User: What is the target?

Advisor: A bacterial MoaD/ThiS family protein, one of a group of small sulfur carriers.

User: Here is its sequence: MKVSVHAFANLRDYAPAGGGKFELALADGATVADLLTALRIPAAVEAVMLVNGRRADTATRLSSDDEVTLFPPMEGG

And the starting minibinder: DLHERRIRRRLSIAVELINVLIRGIESRIEDENSPLYQLAERLERAVEKGDYREMLRILNEMLKYAEKRTKEAAEYIIKYLSKILAEMQ

Computed backbone of the complex, before any changes:
């Protein structure tokens, strides 16, 4: 399956061609965790994740043509 | 200067996140008369006008109607945009 990815701010550094918007091929039944692994985004980054405009976690399952948004966590203050 | 460029870039990111939220809501909700759908359309108008204060007002109103995951996305965007606007003062 293929999903659309929009990576923001420093998360753009993990994008294949250096752009913030790209498509990613994943195995059927893949989760957000699988997406992060494919992009080589370390768990320590603690990215904020949306799937189709809804807050997601690493266990969230993905479907073909989902829009996945990745951006950095807010400052802890 | 570099400070103003960072603010403009962060505002642009906030607007893109808002558009992600709008697309998500409008793709899931078929009843165009629902409060959440109508708020998404109003939010789209605020984005077109560049009216950040109105965007915040509409996002806060969405919290009354949104289901858990949509609400959490909206709450994040509210905090993100509010922080940027506070830094502009």

Where is the site?

Advisor: It spans target strand residues, including Phe8, Val48 and Phe71, and loops bearing Asn52, Arg54, Arg55 and Met74. All structures and binding effects here are computed, not measured. Substitutions are in the binder, and each mutant is compared with the current lead, initially the starting design.

User: Binder Glu16 hydrogen-bonds to target His6, Leu17 packs on target Phe8 and Phe71, and Arg69 on target Arg54. Which way does affinity move with Glu16 to His, Leu17 to Glu and Arg69 to Tyr?

Advisor: Sharply downward, by prediction, with no reliable pose. Burying a charge against aromatic rings may contribute.

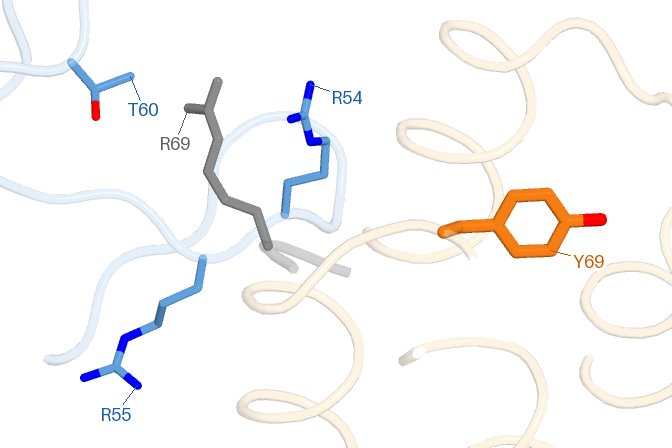
Arg69 to Tyr, overlaid on the earlier pose, by target Arg54 and Arg55 (old side chain gray, new orange, target blue). Dashes in these pictures mark polar contacts in a single prediction; the text follows the consensus of the predictions, so the two can differ.

User: Binder Arg23 salt-bridges target Glu67, and Glu72 lies against target Arg55. Are Leu17 to Phe, Arg23 to Tyr and Glu72 to Gln likely harmful?

Advisor: Yes, likely very harmful. Placement is uncertain, but two charges that complement the target are gone.

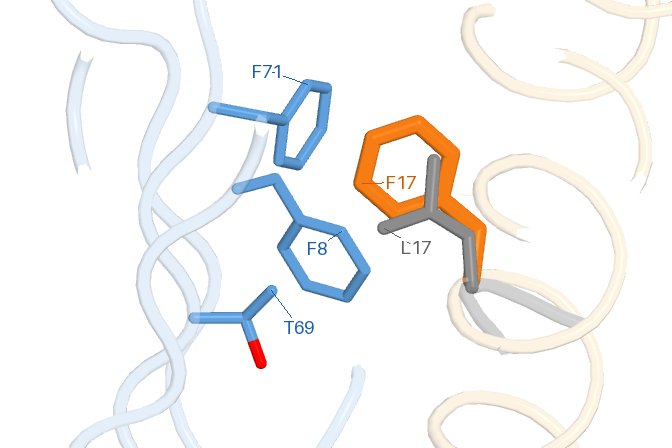
Leu17 to Phe, overlaid on the earlier pose, by target Phe8 and Phe71.

User: Binder Tyr76 packs on target Val48, Phe71 and Met74 and hydrogen-bonds to target Pro72's backbone; Ala73 and Lys83 only graze the target. Would Ala73 to Asn, Tyr76 to Phe and Lys83 to Glu be an upgrade?

Advisor: No, a predicted downgrade, without a dependable pose. Phe lacks the hydroxyl, which may matter.

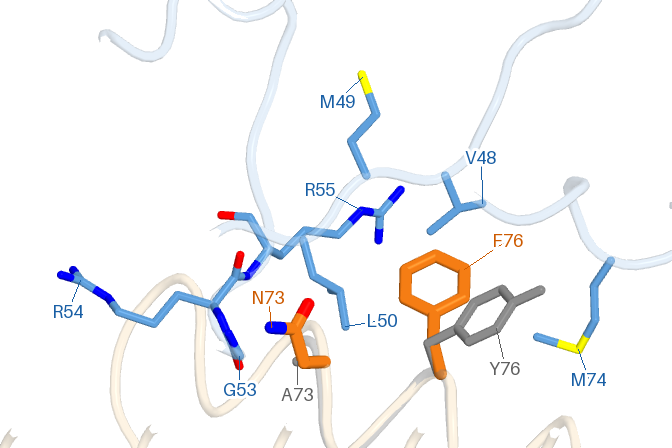
Tyr76 to Phe and Ala73 to Asn, overlaid on the earlier pose, by target Val48 and Leu50.

User: Are Glu16 to Arg, Glu72 to Asp and Ala73 to His, facing target His6, Arg55 and Arg54, deleterious?

Advisor: Yes, severely in the model, which finds no convincing pose. His may be too bulky for Ala's space.

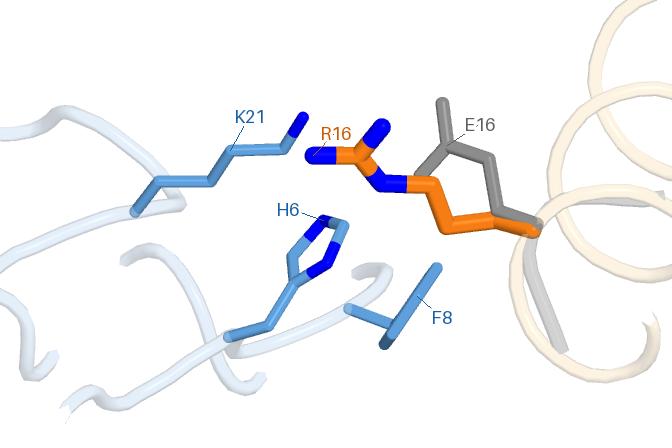
Glu16 to Arg, overlaid on the earlier pose, by target His6 and Phe8.

User: Binder Glu67 salt-bridges target Arg54. Where does affinity go with Leu17 to Phe, Glu67 to Asp and Lys83 to Gln?

Advisor: Downward, as computed, and the pose is unsettled. Both Phe17 mutants lose, so the ring may crowd the target's aromatics.

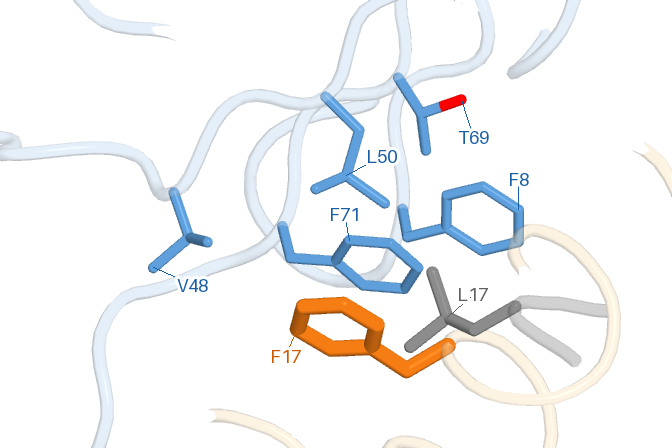
Leu17 to Phe by target Phe8 and Phe71.

User: Binder Arg28 hydrogen-bonds to target Asn52's backbone. Are Glu16 to Gln, Arg28 to Phe, Glu67 to Pro and Arg69 to Ile likely harmful?

Advisor: Yes, likely very harmful, with no trustworthy pose. Phe cannot supply that bond, nor Pro the salt bridge.

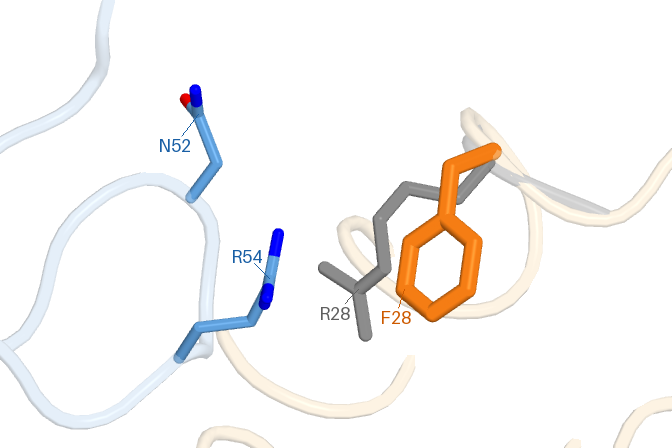
Arg28 to Phe, overlaid on the earlier pose, by target Asn52 and Arg54.

User: Binder Ile13 rests on target Phe8, and Arg69 shares a backbone hydrogen bond with target Arg55. Would Ile13 to Phe, Arg23 to Lys and Arg69 to Pro be an upgrade?

Advisor: No, a large predicted downgrade. Without a credible pose, the cause stays open.

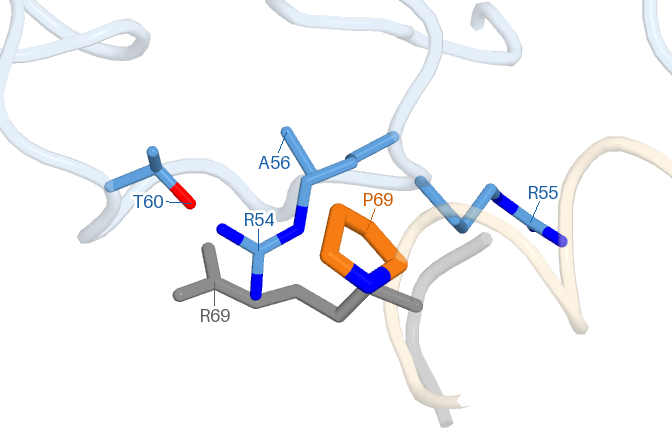
Arg69 to Pro, overlaid on the earlier pose, by target Arg54 and Arg55.

User: Binder Glu54 has no steady target contact, while Glu67 and Arg69 both meet target Arg54. Are Glu54 to Arg, Glu67 to Asp and Arg69 to Pro deleterious?

Advisor: No, they are predicted to be highly advantageous, and this becomes the current lead. Binder Asp67 keeps the salt bridge, Pro69 keeps the packing and backbone bond, and position 54 stays off the target. Removing a positive charge beside target Arg54 plausibly helps. Yet Asp67 and Pro69 each appeared in a losing mutant, so credit belongs to the combination.

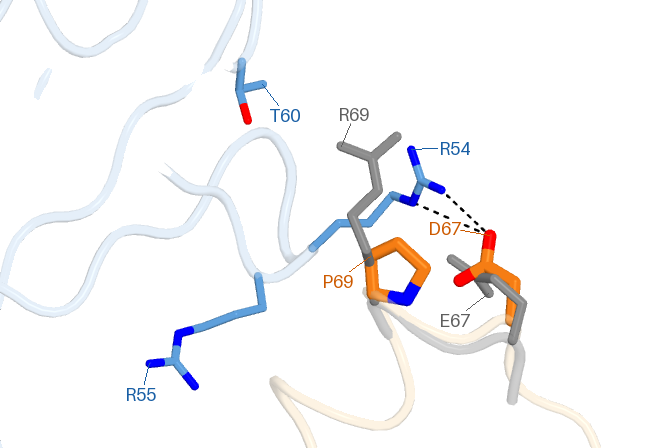
Arg69 to Pro and Glu67 to Asp by target Arg54 and Arg55.

User: Which way does affinity move with Ile22 to Val, Val47 to Leu, Leu59 to Lys and Tyr80 to Leu? Only Tyr80 steadily touches the target, at Met74.

Advisor: Upward, by prediction, so all are carried forward. Binder Leu80 still packs on target Met74, and Ile13 now joins it. Leu may let that flexible, nonpolar side chain nestle better.

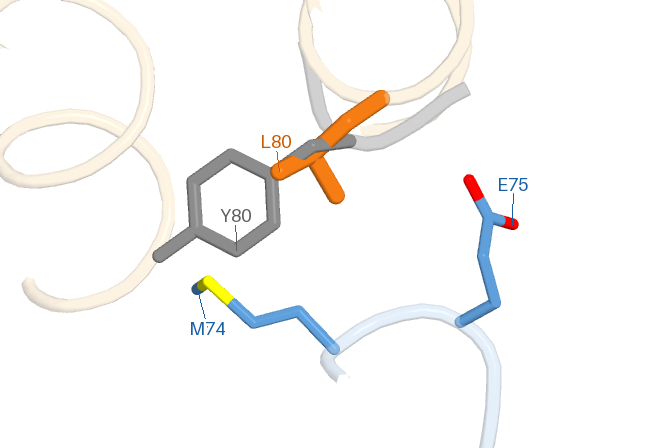
Tyr80 to Leu by target Met74 and Glu75.

User: In this lead, binder Arg10, Glu72 and Ala73 pack on target Met74, Arg55 and Arg54, respectively. Are Arg10 to Tyr, Glu72 to Ile and Ala73 to Gln likely harmful?

Advisor: Yes, likely very harmful, leaving no reliable pose. Enlarging Ala73 again accompanies a loss, suggesting tight space.

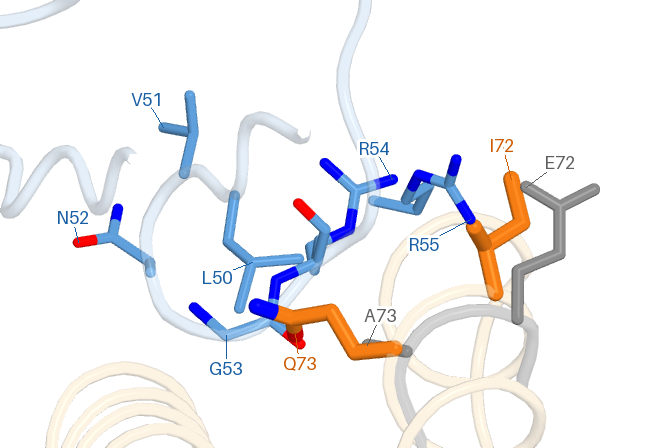
Ala73 to Gln and Glu72 to Ile, overlaid on the earlier pose, by target Arg54 and Arg55.

User: Binder Glu16 now only packs on target Phe8, and Ser27 has no steady contact. Would Arg10 to Glu, Glu16 to Met, Ser27 to Ile and Pro69 to Ile be an upgrade?

Advisor: No, a steep modelled downgrade, with uncertain placement. Ile69 also removes a charge relative to the start, so Pro's rigidity may matter too.

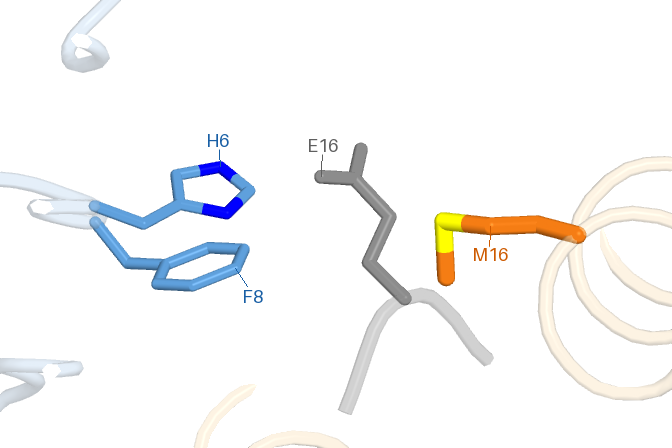
Glu16 to Met, overlaid on the earlier pose, by target His6 and Phe8.

User: Binder Thr70 brushes target Gly53 and Arg54, and Tyr76 now bonds to target Met74's backbone. Are Glu16 to His, Thr70 to Asp and Tyr76 to Val deleterious?

Advisor: Yes, strongly, as computed. His16 stays on target Phe8 and Asp70 gains a salt bridge to target Arg54, but Val76 retains only target Phe71. Binder Leu17 loses target Phe8, and Arg28 its hydrogen bond. Those losses apparently outweigh the new bridge.

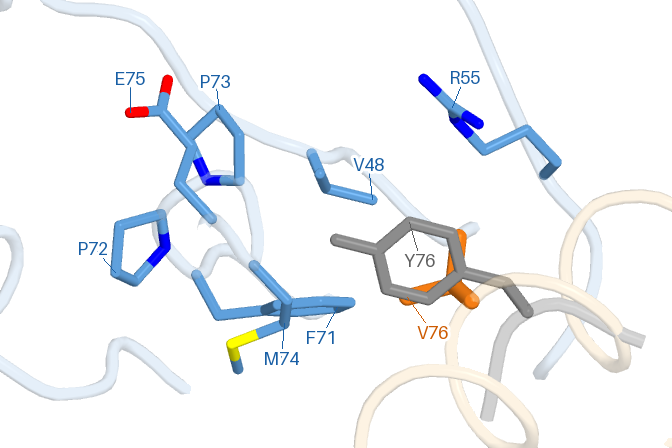
Tyr76 to Val by target Val48, Phe71 and Met74.

User: Binder Ile25 skims target Asn52, and Ile77 target Leu50. Where does affinity go with Leu17 to Met, Ile25 to Ser and Ile77 to Leu?

Advisor: Far downward, by prediction, with no firm pose. Met may fit the aromatic patch less well, or Ser may destabilize the binder.

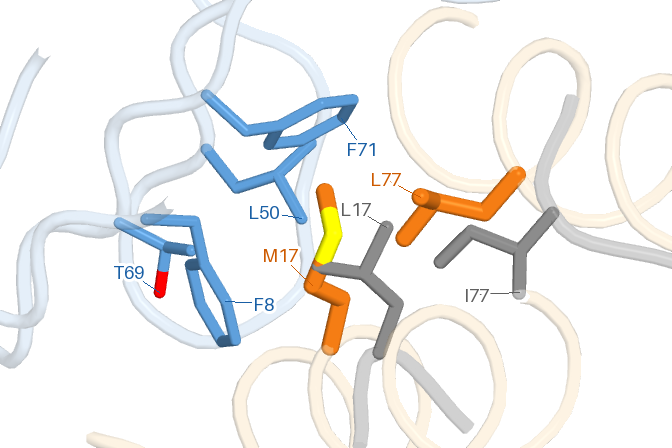
Leu17 to Met and Ile77 to Leu, overlaid on the earlier pose, by target Phe8, Leu50 and Phe71.

User: Are Arg10 to Asn, Asp67 to Phe and Glu72 to Lys, at target Met74, Arg54 and Arg55, likely harmful?

Advisor: Yes, likely very harmful. The pose is doubtful, but both target arginines lose an acidic neighbor, which probably hurts.

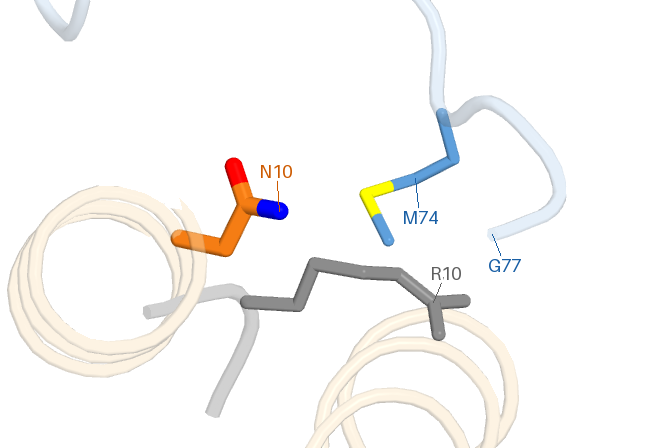
Arg10 to Asn by target Met74 and Gly77.

User: Would Ile7 to Leu, Lys79 to Gly and Ile84 to Thr be an upgrade? Only Lys79 even grazes the target, at Glu75.

Advisor: Yes, a predicted upgrade, making this the current lead. None of the new residues steadily touches the target, so contacts don't explain it.

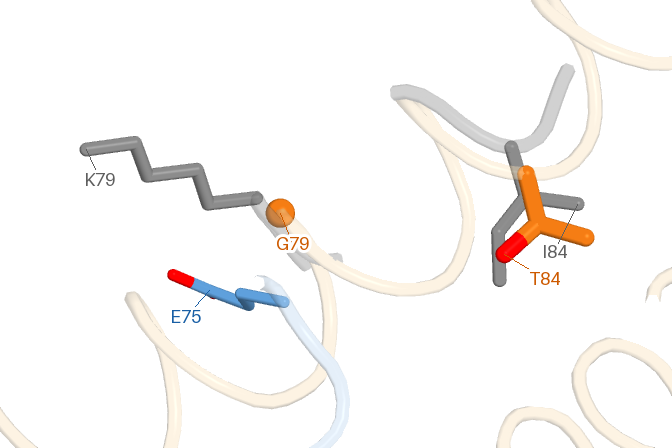
Lys79 to Gly and Ile84 to Thr, with target Glu75.

User: Binder Gly24 lies near target Asn52 and Gly53, Lys59 is off the interface, and Arg28 and Tyr76 bond to target backbone. Are Gly24 to Glu, Arg28 to Glu, Lys59 to Leu and Tyr76 to Phe deleterious?

Advisor: Yes, severely in the model, with no dependable pose. Losing both hydrogen-bond donors is a plausible cause.

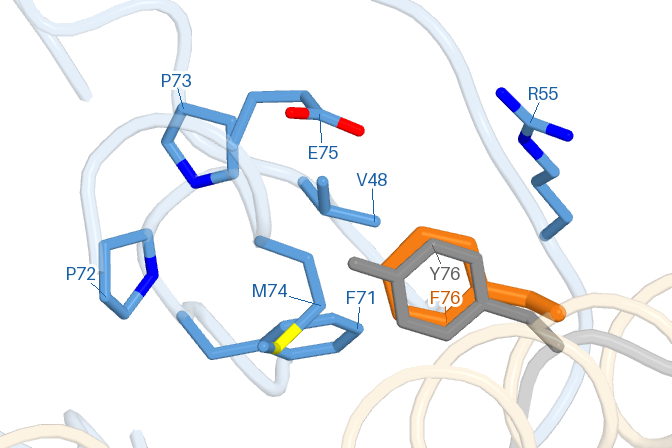
Tyr76 to Phe by target Val48, Phe71 and Met74.

User: Binder Arg6 brushes target Gly77, and Leu80 packs on target Met74. Which way does affinity move with Arg6 to Met, Gly24 to Leu and Leu80 to Phe?

Advisor: Sharply downward, as computed. Met6 has no steady contact, and Phe80 keeps target Met74. Leu24 reaches target Asn52, Gly53 and Glu67, and Leu21 gains target Gly53, but Val20 loses target Thr69. Bulk at 24 may wedge the helix away.

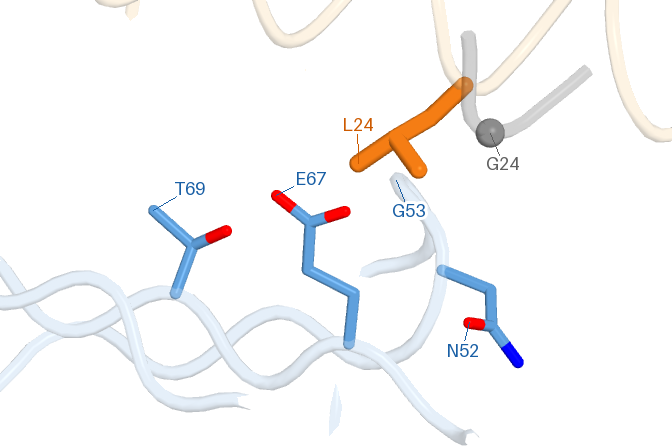
Gly24 to Leu by target Asn52, Gly53 and Thr69.

User: Binder Glu16, Glu72 and Tyr76 meet target Phe8, Arg55 and Phe71; Lys83 has no steady contact. Are Glu16 to Arg, Glu72 to Gln, Tyr76 to Phe and Lys83 to Leu likely harmful?

Advisor: Yes, likely very harmful. Arg16 and Gln72 keep their packing, and Leu83 stays clear. Phe76 holds target Phe71 but loses target Val48 and the backbone bond, suggesting the hydroxyl anchors the ring.

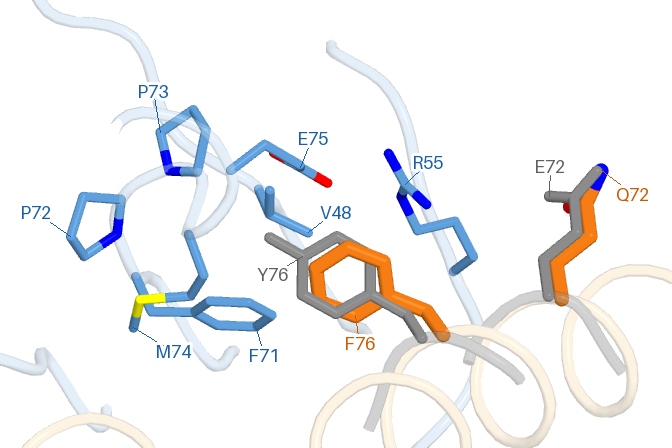
Tyr76 to Phe and Glu72 to Gln by target Arg55, Phe71 and Met74.

User: Which design is best overall?

Advisor: The lead that gained Leu7, Gly79 and Thr84. It is predicted to bind far better than the start, with a confidently modelled interface: DLHERRLRRRLSIAVELINVLVRGIESRIEDENSPLYQLAERLERALEKGDYRRMLRIKNEMLKYADKPTKEAAEYIIGLLSKTLAEMQ

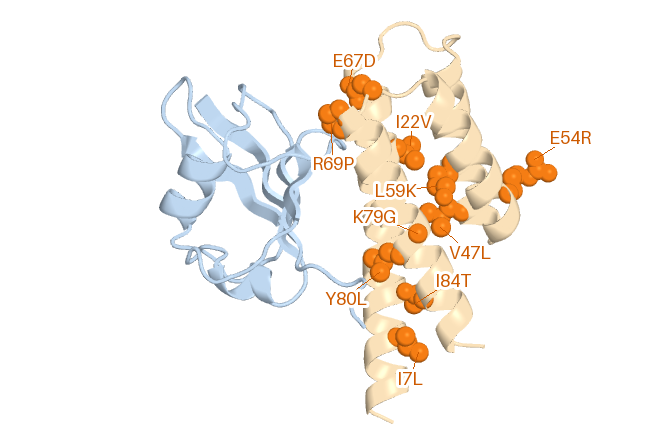
The final complex, target pale blue and binder pale orange, with changed side chains as orange spheres.

User: What does this target want?

Advisor: The predictions favor aliphatic binder residues Ile13, Leu17, Val20 and Leu80 over target Phe8, Phe71, Thr69 and Met74, with Glu16 alongside. They favor Tyr76 and Arg28 bonding to target backbone, and acidic Asp67 and Glu72, with rigid Pro69, at target Arg54 and Arg55.

They disfavor enlarging Gly24 or Ala73, replacing Leu17, dropping those acids and removing Tyr76's hydroxyl. Because substitutions always come in groups, each preference remains an inference.